Nanobody design against a STAS/SEC14 domain-containing protein

The target was a STAS/SEC14 domain-containing protein from Sphingomonadaceae, possibly one domain of a longer chain. Its site combined helical surface with neighbouring loops, and the binder was a nanobody (VHH). All structures and binding outcomes here were computed, not measured.

Target sequence: MPDCHYALTFRPDLRLMDVAWHRHFTVNDVAAYARACWTEFDRHGFYPGYLLRMDMSRSAIQPQNALAMFRTHFAGFPQARRIAIVTASALARLQVQREMTQSYLQIFDRADTAFAWLTQDVAAVA

Starting nanobody: QVQLVESGGGLVQAGGSLRLSCAASGFTFSSRSMWWYRQAPGKEREWVAAIRRNGGDTWYADSVKGRFTISRDNAKNTVYLQMNSLKPEDTAVYYCNVFLPDPDGIFGPYWGQGTQVTVSA

Predicted complex (target, then binder):
Amino acid sequence: MPDCHYALTFRPDLRLMDVAWHRHFTVNDVAAYARACWTEFDRHGFYPGYLLRMDMSRSAIQPQNALAMFRTHFAGFPQARRIAIVTASALARLQVQREMTQSYLQIFDRADTAFAWLTQDVAAVA
Amino acid sequence: QVQLVESGGGLVQAGGSLRLSCAASGFTFSSRSMWWYRQAPGKEREWVAAIRRNGGDTWYADSVKGRFTISRDNAKNTVYLQMNSLKPEDTAVYYCNVFLPDPDGIFGPYWGQGTQVTVSA
Repeated sequence: MPDCHYALTFRPDLRLMDVAWHRHFTVNDVAAYARACWTEFDRHGFYPGYLLRMDMSRSAIQPQNALAMFRTHFAGFPQARRIAIVTASALARLQVQREMTQSYLQIFDRADTAFAWLTQDVAAVA
Repeated sequence: QVQLVESGGGLVQAGGSLRLSCAASGFTFSSRSMWWYRQAPGKEREWVAAIRRNGGDTWYADSVKGRFTISRDNAKNTVYLQMNSLKPEDTAVYYCNVFLPDPDGIFGPYWGQGTQVTVSA
């Protein structure tokens, strides 16, 4: 759905879950987004140790009730090997840093540098 | 009501083998991928293996590749973990897992109670 609050793409060739956020989320938006993530993760044969890009460069910071719902809906979601967040906003950076404390997470100003960092040592997977 | 019941754990010497089972009920077993995790004392729960709903694809953590084999029997609603060439580092509580929607459609993990595997040197 190109008109929704996010775009979600799975690249099995790279083991990449590629996400872009387009707007802030309501509670119902988070529920729909989470359902898509869980369902498509399984459908595409993903498992822990995948790569995650979250491009938040076009979205506003998220309201506190949405953040609470993200925490609830993604509790126990399979763990990525690397997470690249894309945002140039200082406020969005602070929000990410407060909400996501994984040691394998980095924040980038640009999507292309994030992609390069995520895939720096990816070989073709057979 | 979703239930996952692991069995088959025990004490084994290094180099030995064990086969774990997980009996599942309360959901359409054949429509879901199934997963094994483990948790060693003082450590975070870690993923071990996964199997696609039809049994056609399997995946393993690097630490167990070549030694562990996940399988399933959809007629018996059971997933298995064959563990060969066991090492003391494999000592952990082993959990089977499935990701399912709750009644509100919210997906999350469901866990069994676990089965203890202890590998002595």

Residues are numbered sequentially along each chain, not by an antibody scheme. Changes were always made to the nanobody, each time to the best design so far.

The first mutant had aspartate in place of Gly105, a CDR3 residue with no steady target contact. It was predicted to bind less well than the starting design, which was kept. No reliable binding pose emerged. The loop may have needed a backbone shape that glycine adopts easily.

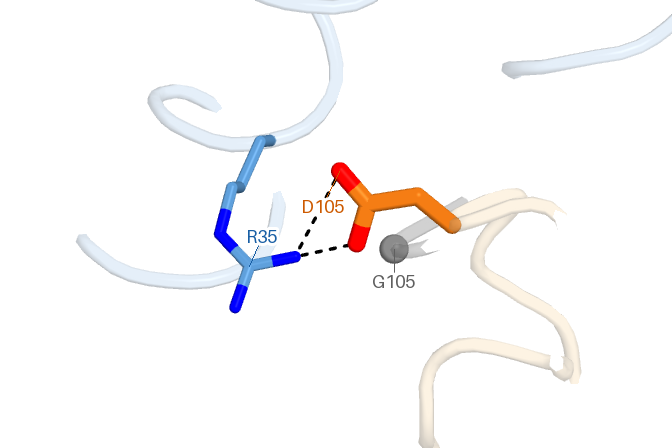
Aspartate in place of Gly105 near the target's Arg35, with the old side chain gray, the new one orange and target residues blue. Here and below, any dashes link polar atoms that lie close in one sampled model; the discussion ignores those that don't recur across predictions.

The next mutant had isoleucine in place of Trp35 (CDR1), with methionine in place of Phe99 and phenylalanine in place of Gly108 (both CDR3). Trp35 had rested on the target's Tyr47 and Pro48, Phe99 on its Trp38 and Pro78, and Gly108 had grazed its Trp38. The modelled interface bound far worse, and the changes were dropped. Its pose was uncertain. Removing two aromatic contacts plausibly hurt, but no single change could be blamed.

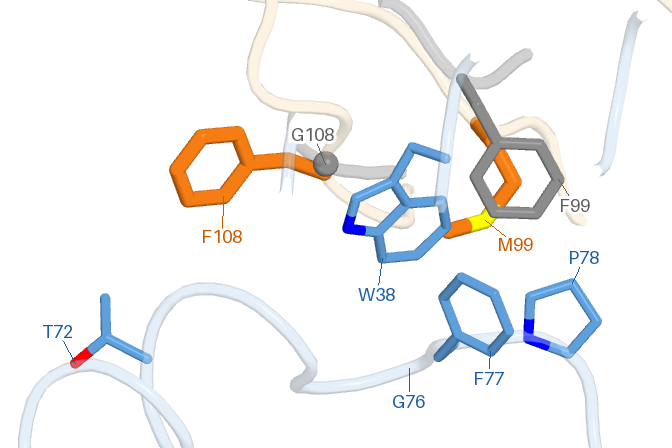
Methionine in place of Phe99 and phenylalanine in place of Gly108, with target residues including Trp38 and Pro78.

Another CDR3 mutant had proline in place of Phe99, glutamate in place of Pro101 and tyrosine in place of Phe107. Phe99 had lain against the target's Trp38 and Pro78, Phe107 against its Arg35 and Trp38, and Pro101 had made no lasting contact. The computed complex appeared more stable, and this became the best design so far. Pro99 still met Trp38, Glu101 formed a salt bridge with Arg35, and Tyr107 packed against Trp38 and Thr39. The nanobody's Trp35 also reached the target's Phe41 and Pro78. Charge pairing may have helped, though the changes were not tested separately.

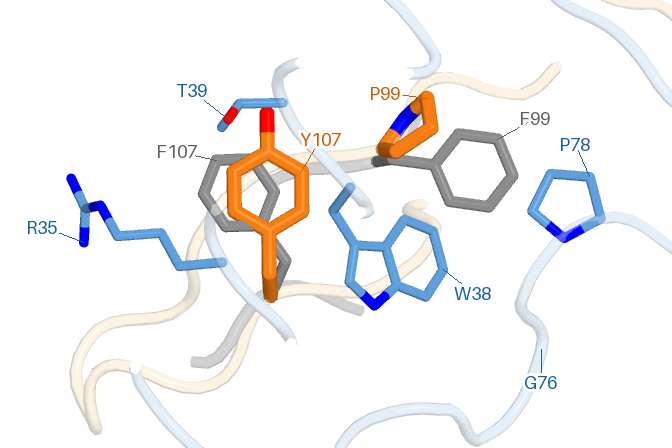
Tyrosine in place of Phe107 and proline in place of Phe99, with target residues including Arg35, Trp38 and Thr39.

Asparagine in place of Arg32 (CDR1) was then combined with isoleucine in place of Pro99 and glutamine in place of Ile106 (CDR3). The old residues had, respectively, brushed the target's Asp42, packed against its Trp38 and leaned on its His73. Predicted affinity fell sharply, and the set was discarded. With no dependable pose, the cause remained open.

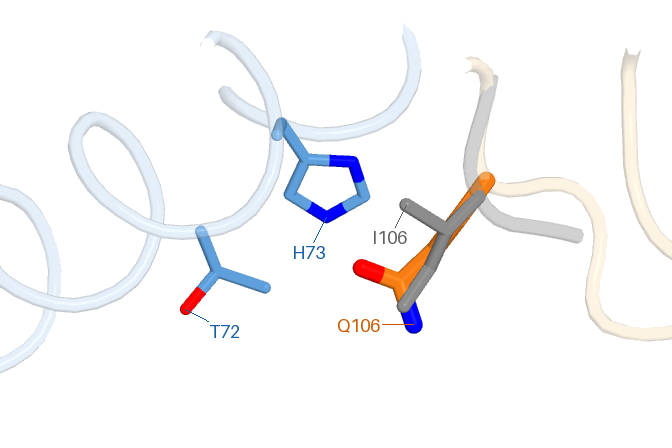
Glutamine in place of Ile106, with the target's Thr72 and His73.

Leucine in place of Pro99 altered only that contact with the target's Trp38. Predicted binding worsened greatly, so proline stayed. The mutant could not be placed with confidence. Leucine may have been too bulky for the remodelled loop, or proline's backbone restraint may have been missed.

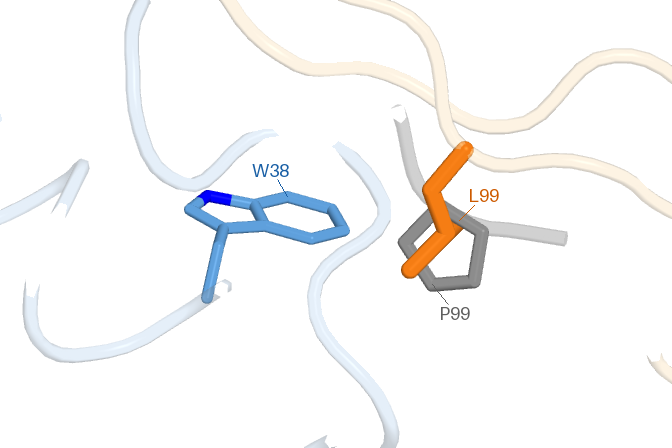
Leucine in place of Pro99, with the target's Trp38.

The next mutant had histidine in place of Ser31, asparagine in place of Arg32 and, in CDR2, lysine in place of Arg53. All three had lightly touched the target's Asp42, and Arg53 also its Arg43. The combination severely impaired modelled binding and was not kept. No convincing pose was found, and such faint contacts did little to explain the loss.

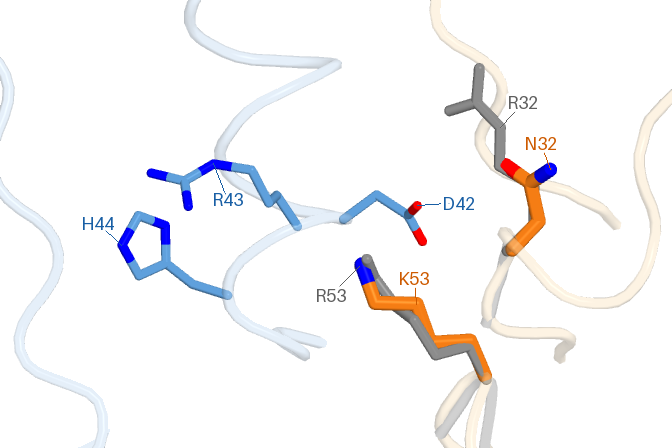
Lysine in place of Arg53 and asparagine in place of Arg32, overlaid on the earlier pose, with the target's Asp42, Arg43 and His44.

Tryptophan in place of Arg32 changed just one of those residues skirting the target's Asp42. This nanobody was predicted to fall far short of the best design so far, and arginine remained. Again the pose was unreliable. Arginine may have supplied a useful positive charge near the aspartate or supported CDR1's shape.

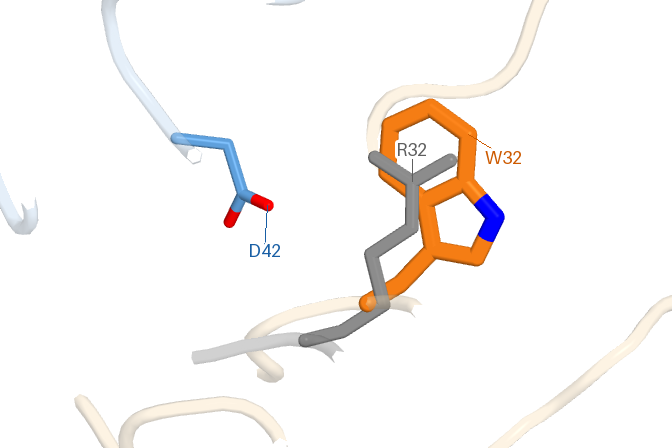
Tryptophan in place of Arg32, with the target's Asp42.

Threonine in place of Ser33 changed a CDR1 residue that had made a backbone hydrogen bond to the target's Asp42. The modelled interface bound better, and threonine was carried forward. Thr33 also hydrogen-bonded to Asp42, while the nanobody's Trp35 lost touch with the target's Phe41 and Pro78. Threonine's extra methyl group may have held its hydroxyl in a favorable orientation.

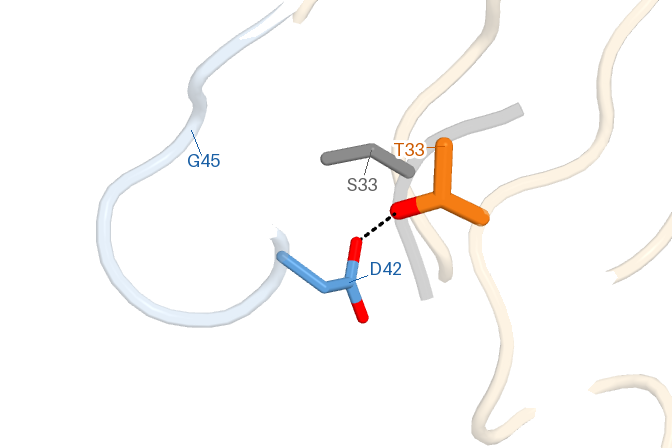
Threonine in place of Ser33, with the target's Asp42 and Gly45.

Alanine in place of Ile106 shortened a side chain that now lay against the target's Thr72 and His73. The computed complex appeared much less stable, so isoleucine was retained. Ala106 made no steady contact, and the nanobody's Pro109 left the target's Gly76. Trp35 regained the target's Phe41 and Pro78, and Tyr107 met its Arg35, evidently without compensating. Alanine was probably too short to reach the helix.

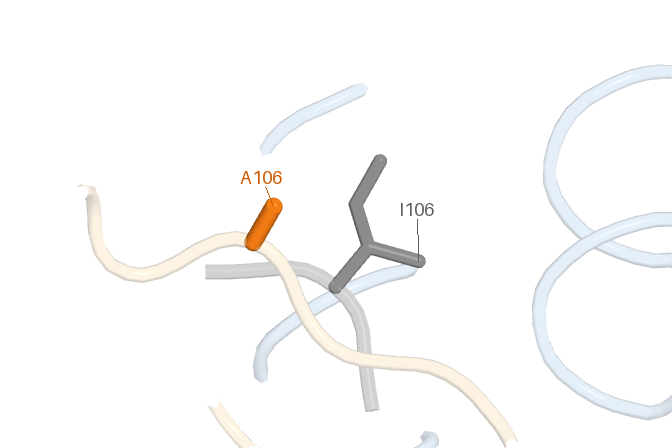
Alanine in place of Ile106, with the old binder overlaid on the new pose and no target residue near enough to draw.

Leucine in place of Ile106 put an isomer at the same contact with the target's Thr72 and His73. Expected affinity fell, and the change was dropped. Leucine touched both residues, so the contacts alone did not explain this. Isoleucine's branch near the backbone may have fitted more closely.

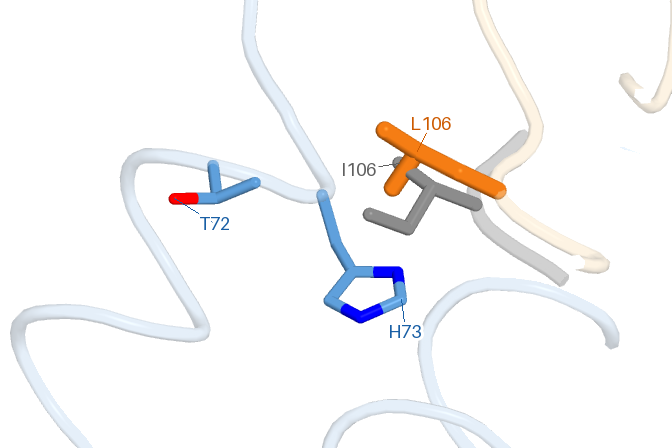
Leucine in place of Ile106, with the target's Thr72 and His73.

Tyrosine in place of Pro109 changed a CDR3 residue nestled against the target's Trp38 and Gly76. Predicted binding worsened markedly, and proline was kept. Tyr109 touched Trp38 and Pro78 but not Gly76, and the nanobody's Tyr107 lost the target's Thr39. The larger ring probably shifted the loop.

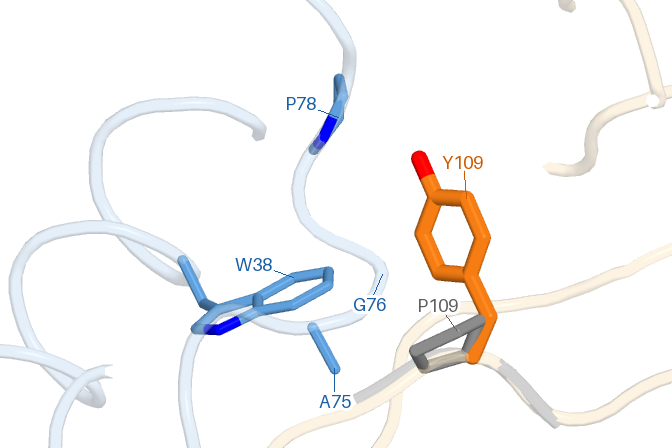
Tyrosine in place of Pro109, with the target's Trp38, Ala75, Gly76 and Pro78.

Proline in place of Arg52 changed a CDR2 residue that had hydrogen-bonded to the backbone of the target's Arg43. It impaired modelled binding and was set aside. Pro52 had no stable contact, although the nanobody's Tyr107 picked up the target's Arg35. Proline's lack of reach and of a hydrogen-bond donor was the likely cause.

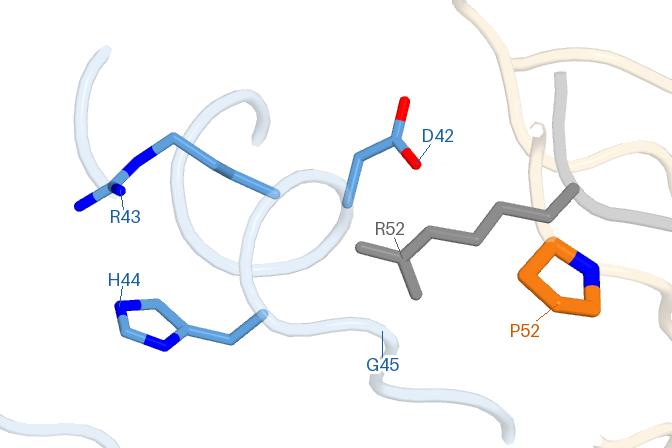
Proline in place of Arg52, with the target's Asp42, Arg43, His44 and Gly45.

Valine in place of Thr33 altered the hydrogen-bond partner of the target's Asp42. This nanobody was predicted to bind far less well than the best design so far, so threonine stayed. No trustworthy pose was obtained. Valine has nearly threonine's shape but lacks the hydroxyl that threonine and serine share, suggesting that this group mattered.

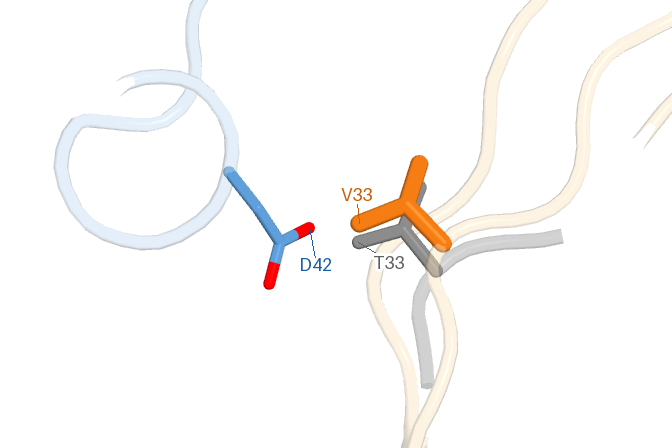
Valine in place of Thr33, with the target's Asp42.

Histidine in place of Ile106 brought a polar ring to the position facing the target's Thr72 and His73. The modelled interface bound worse, and isoleucine again remained. Both contacts survived, as they had with leucine, which suggested that shape counted as well as reach.

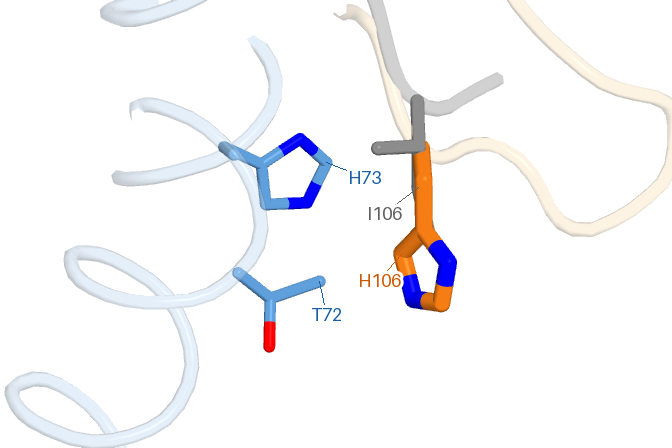
Histidine in place of Ile106, with the target's Thr72 and His73.

Asparagine in place of Trp59 shrank a CDR2 side chain that had covered the target's Gly45 and Tyr47. The computed complex appeared more stable, making this the best design so far. Asn59 kept the Tyr47 contact. The nanobody's Arg52 gained a salt bridge with the target's Asp42, packed against its Gly45 and hydrogen-bonded to that glycine's backbone. Removing the bulky ring seemed to have made room for the arginine.

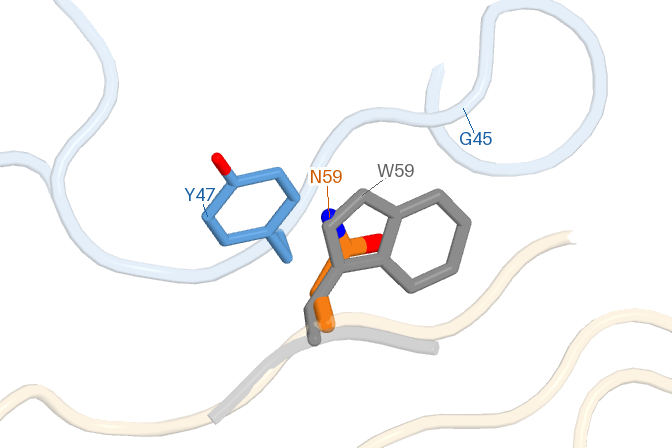
Asparagine in place of Trp59, with the target's Gly45 and Tyr47.

Threonine in place of Pro99 revisited the contact with the target's Trp38. Predicted affinity rose, and the change was kept. Thr99 also packed against Trp38, so the contacts did not explain the gain. Since threonine served where leucine had not, compactness may have mattered more than proline's rigidity in this version of the loop.

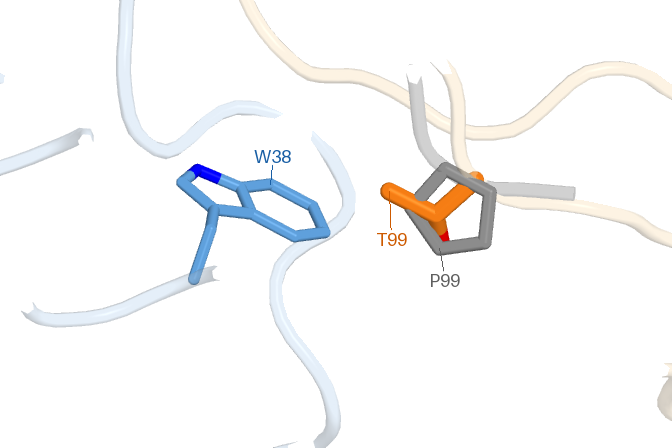
Threonine in place of Pro99, with the target's Trp38.

That mutant was the best overall, with a confidently modelled interface and far better predicted binding than the start. Its changed residues were Thr33, Asn59, Thr99, Glu101 and Tyr107.

Final nanobody: QVQLVESGGGLVQAGGSLRLSCAASGFTFSSRTMWWYRQAPGKEREWVAAIRRNGGDTNYADSVKGRFTISRDNAKNTVYLQMNSLKPEDTAVYYCNVTLEDPDGIYGPYWGQGTQVTVSA

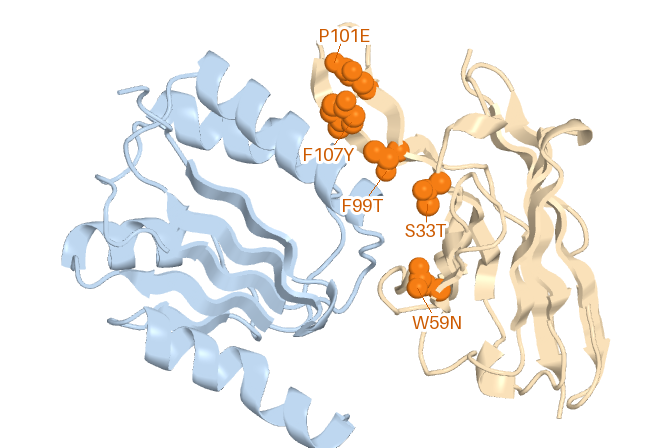
The whole final complex, with the target pale blue, the nanobody pale orange and side chains differing from the start as orange spheres.

Around the target's Asp42, the predictions favored a small hydroxyl side chain at nanobody position 33 and arginine at 52, which also bonded to the backbone of the target's Gly45 and Phe46. Asparagine at 59 appeared to leave that arginine room, while the nanobody's Trp35 and framework Trp47 covered the target's Tyr47 and Pro48. In CDR3, the predictions favored compact threonine at 99 against the target's Trp38, isoleucine at 106 against its Thr72 and His73, and proline at 109 against its Gly76. Glu101 paired with the target's Arg35, and Tyr107 spanned its Arg35, Trp38 and Thr39, though neither change was tested alone. The predictions argued against valine at 33, proline at 52, leucine at 99, tyrosine at 109 and alanine, leucine or histidine at 106. They also favored leaving Arg32 and Gly105 alone, despite their scant contact with the target.